The target, a DUF1878 domain-containing protein from Bacillales: MEEQELLDRLDFIEFRQRLLFENNSYARLLFDHEITREQSDRIYDLLDDFRNSIDNGEDVHHGSFEQRIYEIAPHTSGDYHFAESVAKINHERGSYEEVFEHLYGDAPKFQNYINNHNNN

The starting nanobody: EVQLVESGGGLVQPGGSLTLSCAASGFTFSSSIMAWYRQAPGKKRELVAGILGLGIALYMDSVKGRFTISRDNAKNSVYLQMNSLRAEDTAVYYCATYVYSGSKGNPVWGQGTLVTVSS

Predicted complex (target, then binder):
Amino acid sequence: MEEQELLDRLDFIEFRQRLLFENNSYARLLFDHEITREQSDRIYDLLDDFRNSIDNGEDVHHGSFEQRIYEIAPHTSGDYHFAESVAKINHERGSYEEVFEHLYGDAPKFQNYINNHNNN
Amino acid sequence: EVQLVESGGGLVQPGGSLTLSCAASGFTFSSSIMAWYRQAPGKKRELVAGILGLGIALYMDSVKGRFTISRDNAKNSVYLQMNSLRAEDTAVYYCATYVYSGSKGNPVWGQGTLVTVSS
Repeated sequence: MEEQELLDRLDFIEFRQRLLFENNSYARLLFDHEITREQSDRIYDLLDDFRNSIDNGEDVHHGSFEQRIYEIAPHTSGDYHFAESVAKINHERGSYEEVFEHLYGDAPKFQNYINNHNNN
Repeated sequence: EVQLVESGGGLVQPGGSLTLSCAASGFTFSSSIMAWYRQAPGKKRELVAGILGLGIALYMDSVKGRFTISRDNAKNSVYLQMNSLRAEDTAVYYCATYVYSGSKGNPVWGQGTLVTVSS
């Protein structure tokens, strides 16, 4: 085992322990999909990128968001439910709300969720 | 600030055993990654083992099965039990922790303790 690989493994395990301690829906999503600290940071950068695109009046599409998620975390490739959950769970906690709404706001499967969230 | 003080080094015969200790202060020890490194004369400093706050440990292949890293969070101490020592284990051993700037961890070292494995 190379030194950098050992250090990366320690960092990964430490990050997973932090996710378990935080004990919230987003931490559980990251834990369950074995997301690294670096990948998590890049997912936040992606959410910022989409926020900026929306703020600039650019059209955004769930397909491109999903593909960007797969590039960040290749082991999730083709798992569009993971990408949907990244956006949805952030919306649930009041973060990047416009990103989920612009990507998935018209999707029939999310309409009950959206109606219940907005009635709070 | 961060202080790491190694002790327990000495002269030991091949096949022998030795326990190194490291006393830590100046940071939140119980949640910090701790590590042991070593530097043989004329060689680069190399990682030996690392341990998480809750006690999960990983080892480099050269020491796996012979060395055990452990910690006592109540005493702010980390240990290295070295068994089946070989001449190539001769080095100055350093206790280390990492100070993070964002996701980048920068190592902080103690002064080291010398281990000599010789007949």

The site comprised the target's N-terminus, a helical stretch presenting hydrophobic Leu6, Leu7, Leu10 and Ile13 among polar neighbors, and a charged helical patch at Arg37, Glu38 and Asp41. Numbering is sequential along each chain and follows no antibody scheme. All structures and changes in binding were computed, and none was measured experimentally.

## Candidate 1: I56T

In the starting nanobody, CDR2 residue Ile56 rested against target Ile13. I56T was predicted to destabilize the complex. The nanobody could not be placed reliably, perhaps because the smaller, more polar threonine covered Ile13 poorly.

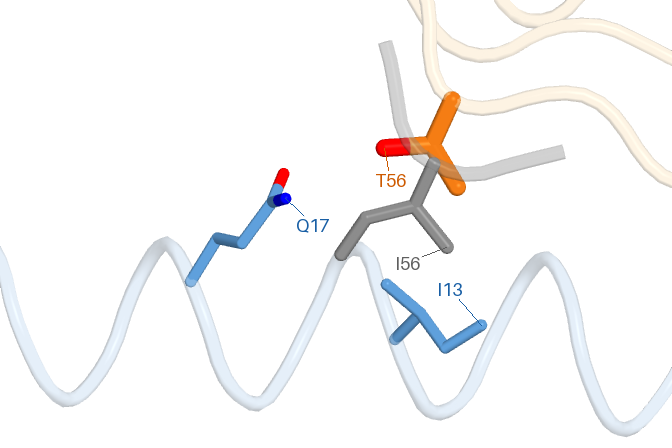
I56T, with the old side chain gray, the new one orange, and target Ile13 and Gln17 blue. In every panel, a dashed line is a polar contact in that particular model; the description keeps to bonds found in a majority of the models.

## Candidate 2: L52F

L52F put an aromatic ring in place of the CDR2 leucine touching target Leu10 and Ile13. The change was computed to be unfavorable. No dependable binding arrangement emerged, so a poor fit of the ring remained an inference.

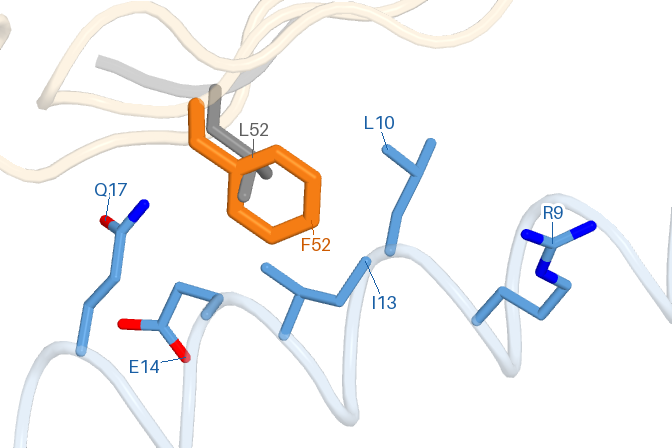
L52F near target Leu10, Ile13 and Glu14.

## Candidate 3: L58W

Leu58 of CDR2 lay against target Leu6, Arg9 and Leu10. With L58W, the nanobody was predicted to bind more weakly. Its position was uncertain, and tryptophan may have been too bulky for that part of the helix.

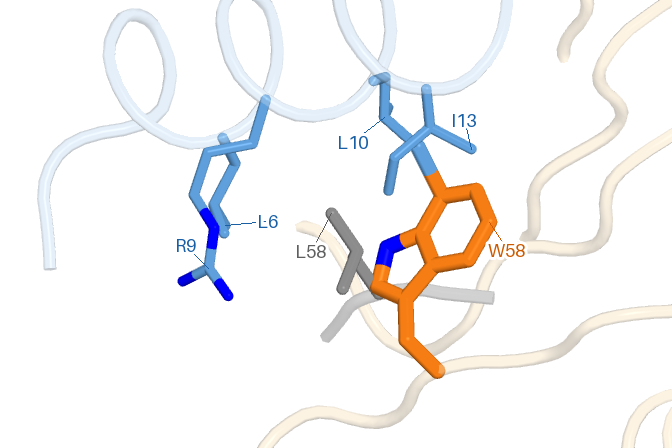
L58W beside target Leu6, Arg9, Leu10 and Ile13.

## Candidate 4: I56W

I56W enlarged the binder residue touching target Ile13. It was computed to be unfavorable and gave no trustworthy model of the complex. Together with threonine, this suggested a preference for a medium-sized aliphatic side chain.

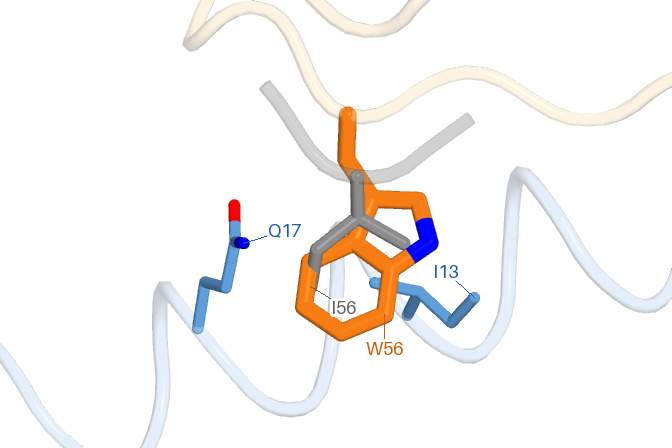
I56W with target Ile13 and Gln17.

## Candidate 5: L52Y

L52Y replaced the binder leucine on target Leu10 and Ile13 with tyrosine. The prediction was weaker binding, with the docking unresolved. As with phenylalanine, a flat ring probably matched this surface less well than a branched chain.

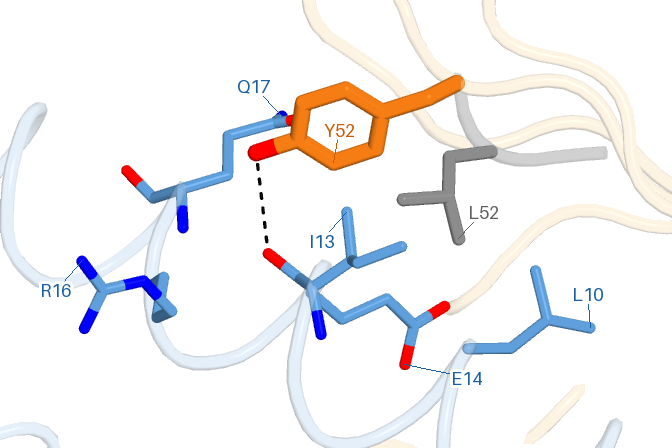
L52Y near target Leu10, Ile13, Glu14 and Gln17.

## Candidate 6: I33V

Ile33 in CDR1 contacted target Leu10 and Glu14, and I33V shortened it by one carbon. This was predicted to destabilize the complex, so the starting sequence remained the best design so far. New contacts could not be assigned, but valine may have lacked the reach.

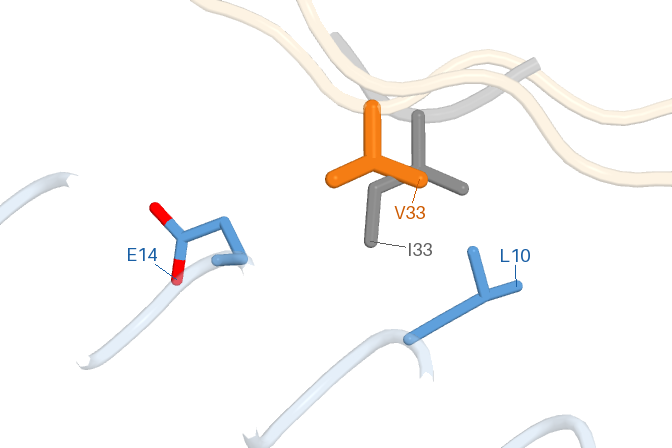
I33V beside target Leu10 and Glu14.

## Candidate 7: Y98L

Y98L exchanged the CDR3 tyrosine lying against target Leu7 for leucine. This candidate was predicted to bind far more tightly and became the best design so far. Leu98 kept the contact, while binder Tyr100 now also leaned on Leu7 and hydrogen-bonded to its backbone. The smaller aliphatic side chain plausibly let the loop settle against the helix.

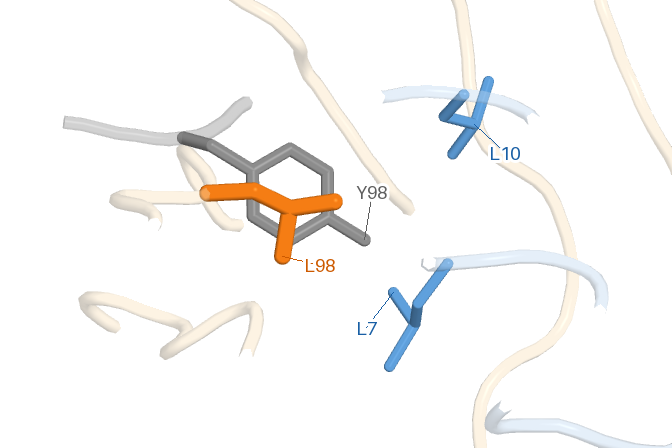
Y98L with target Leu7 and Leu10.

## Candidate 8: S103G

With Y98L in place, the backbone of CDR3 residue Ser103 hydrogen-bonded to target Gln4. S103G was computed to be roughly neutral and was not kept. Glycine only grazed target Asp8, Arg37 and Glu38, suggesting that the original bond had contributed little.

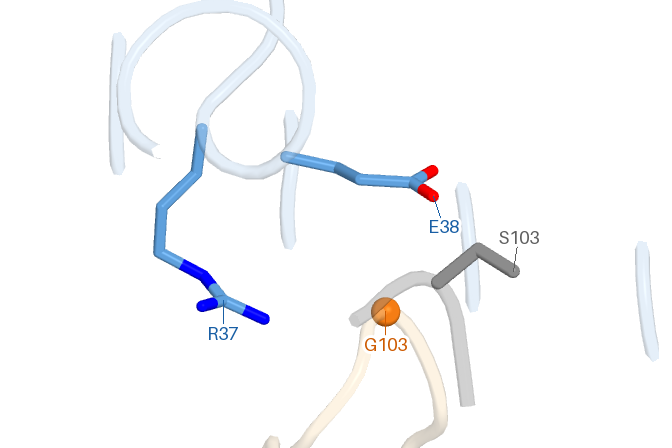
S103G near target Arg37 and Glu38.

## Candidate 9: G50Y/G102L

G50Y/G102L replaced two binder glycines: Gly50 in CDR2, which brushed target Leu10, and Gly102 in CDR3, whose backbone hydrogen-bonded to target Arg37. The pair was predicted to destabilize the complex greatly, and no reliable placement remained. Crowding at position 50 or lost backbone freedom at 102 could have been responsible, but neither change was tested alone.

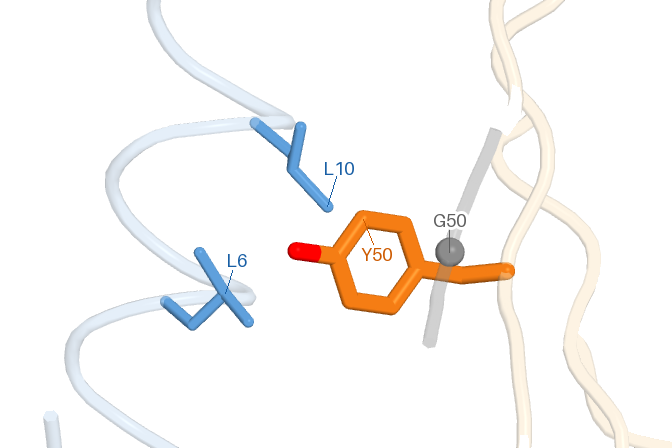
G50Y beside target Leu6 and Leu10.

## Candidate 10: L58I

L58I moved the branch point of the binder side chain contacting target Leu6, Arg9 and Leu10. The nanobody was predicted to bind far more weakly, with an uncertain orientation. Since both an isomer and the larger tryptophan fared worse, leucine's particular shape seemed to matter beyond its hydrophobicity.

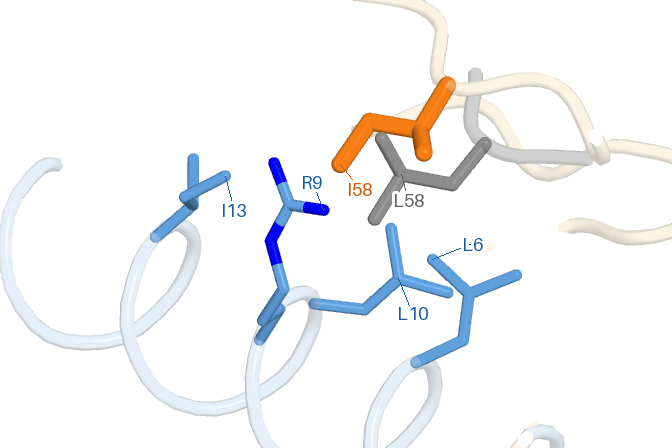
L58I with target Leu6, Arg9, Leu10 and Ile13.

## Candidate 11: L54D/G105L

Leu54 in CDR2 made only glancing contact with target Gln17, as did Gly105 in CDR3 with target Leu7. L54D/G105L was computed to be favorable, and both changes joined Y98L in the best design so far.

Asp54 hydrogen-bonded to Gln17, and Leu105 lay against target Asp11. Binder Tyr100 traded its bond to the Leu7 backbone for bonds to target Asp11 and Arg37. Binder Ile56 gained contact with Ile13, while binder Ile33 and Leu98 loosened from Leu10 and Leu7, respectively. A polar partner for glutamine and extra buried surface were both plausible benefits, but their shares could not be separated.

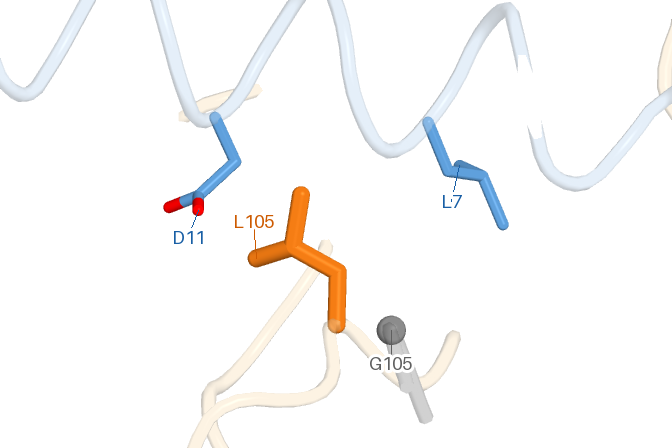
G105L near target Leu7 and Asp11.

## Candidate 12: L98V

Binder Leu98 now only skimmed target Leu7 and Leu10, and L98V shortened it. Weaker binding was predicted. Valine held no consistent target contact, and binder Ser103 lost a hydrogen bond to target Asp41. Leucine, between valine and tyrosine in size, may have positioned CDR3 better than either.

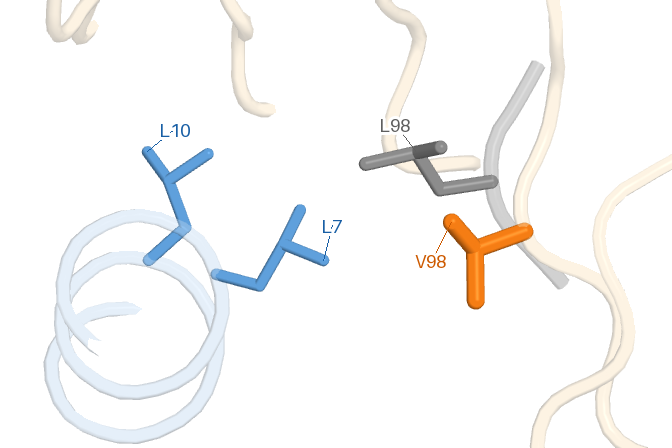
L98V beside target Leu7 and Leu10.

## Candidate 13: L52F

L52F was applied to the best design so far, in which Leu52 touched target Leu10, Ile13 and Glu14. It was computed to be strongly unfavorable. Phenylalanine kept all three partners and binder Leu105 reached Leu10, but binder Ile56 left Ile13, and binder Ser103 lost its contacts with target Glu38 and Asp41. The ring probably fitted only by shifting the rest of the interface.

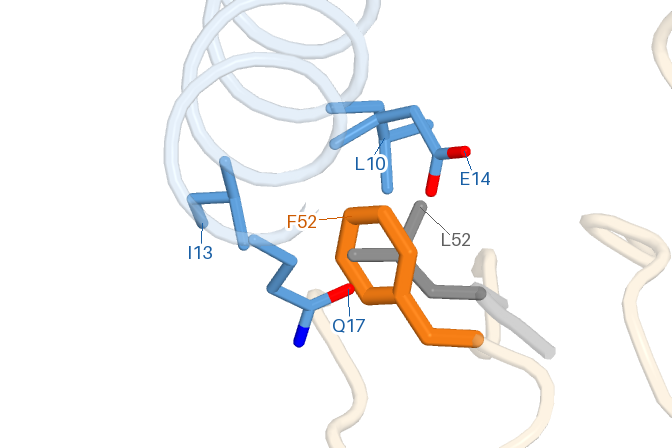
L52F with target Leu10, Ile13, Glu14 and Gln17.

## Candidate 14: S103D

Binder Ser103 sat against target Glu38 and hydrogen-bonded to Asp41. S103D left predicted binding about the same and was not carried forward. Aspartate stayed against Glu38, bringing like charges together, and lacked the bond to Asp41. These contacts did not explain the absence of a penalty.

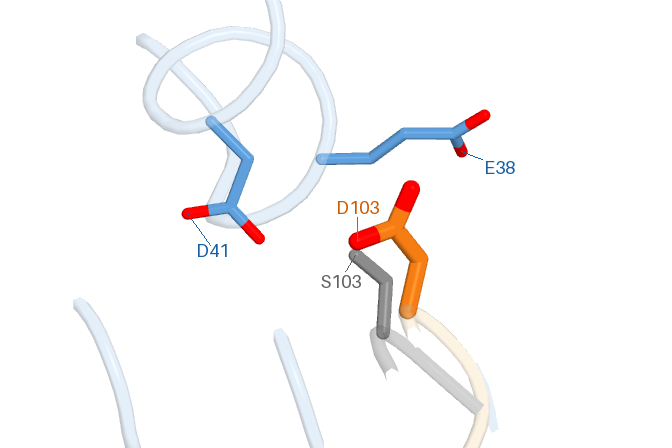
S103D near target Glu38 and Asp41.

## Candidate 15: S103G

S103G removed the side chain of the same serine, which contacted target Glu38 and Asp41. This time the change was predicted to stabilize the complex, and it was kept. Glycine scarcely met Glu38, but binder Tyr100 now hydrogen-bonded to Asp41 instead of Asp11 and Arg37. Binder Ile33 and Leu98 regained close contact with target Leu10 and Leu7, respectively. Glycine may have let the loop reseat, a benefit that appeared only with L54D/G105L present.

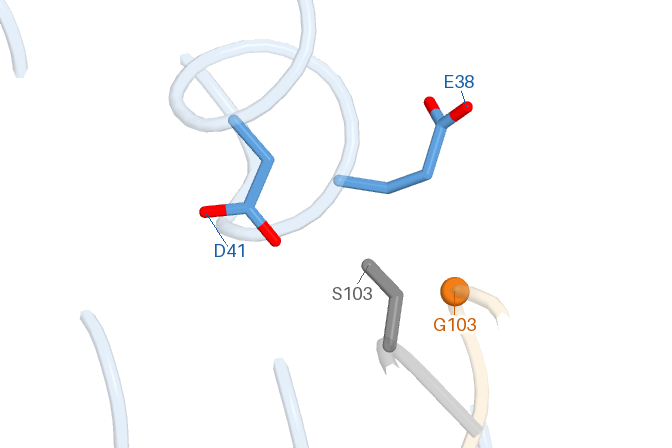
S103G beside target Glu38 and Asp41.

## Candidate 16: I33T

I33T put a small polar residue where the CDR1 isoleucine met target Leu10 and Glu14. Computed binding was essentially unchanged, and isoleucine was retained. Threonine only brushed Leu10. Valine had been unfavorable in the starting sequence, so the later interface perhaps depended less on this position.

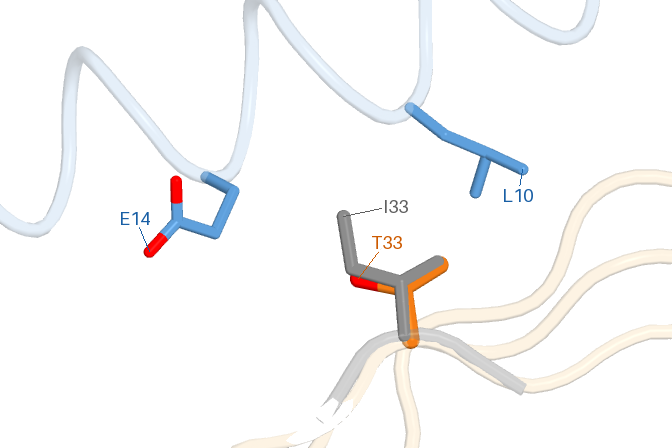
I33T with target Leu10 and Glu14.

## The best design and the target's preferences

Candidate 15, carrying L54D/Y98L/S103G/G105L, was the best overall. Its interface was modelled with confidence, and it was predicted to bind far more tightly than the starting nanobody.

Its sequence: EVQLVESGGGLVQPGGSLTLSCAASGFTFSSSIMAWYRQAPGKKRELVAGILGDGIALYMDSVKGRFTISRDNAKNSVYLQMNSLRAEDTAVYYCATLVYSGGKLNPVWGQGTLVTVSS

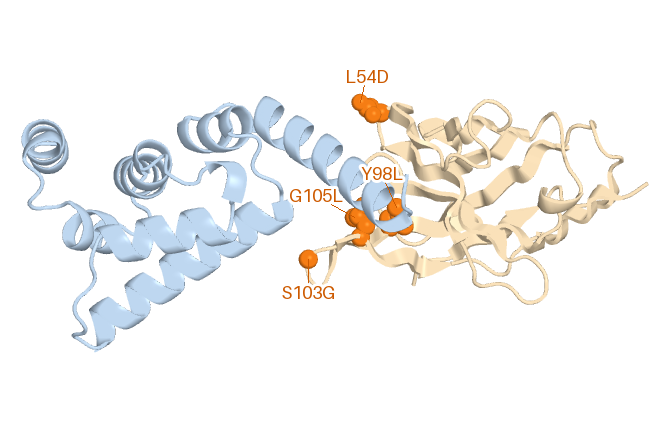
The whole final complex, with the target pale blue, the binder pale orange, and side chains that differ from the start as orange spheres.

The predictions favored aliphatic cover for the target's hydrophobic helix face: binder Leu52 on Leu10, Ile13 and neighboring Glu14, Ile56 on Ile13, Leu58 on Leu6, Arg9 and Leu10, and Leu98 on Leu7. Binder Ile33 added contact with Leu10 and Glu14, though threonine was eventually tolerated. Framework residues Leu47, Met60 and Asp61 held the target's N-terminal end but were never varied.

At the polar margins, the predictions favored binder Asp54 and Leu105, tested only together, facing Gln17 and Asp11. Alongside them, glycine was preferred at 103, with binder Tyr100 spanning target Asp11 and Arg37 and hydrogen-bonding to Asp41.

The changes to avoid, by these predictions, were aromatic rings at binder positions 52, 56, 58 and 98, threonine at 56, isoleucine at 58, valine at 98 (and at 33 in the starting sequence), and the bulky G50Y/G102L pair. Side-chain shape appeared to count for more than added hydrophobic bulk.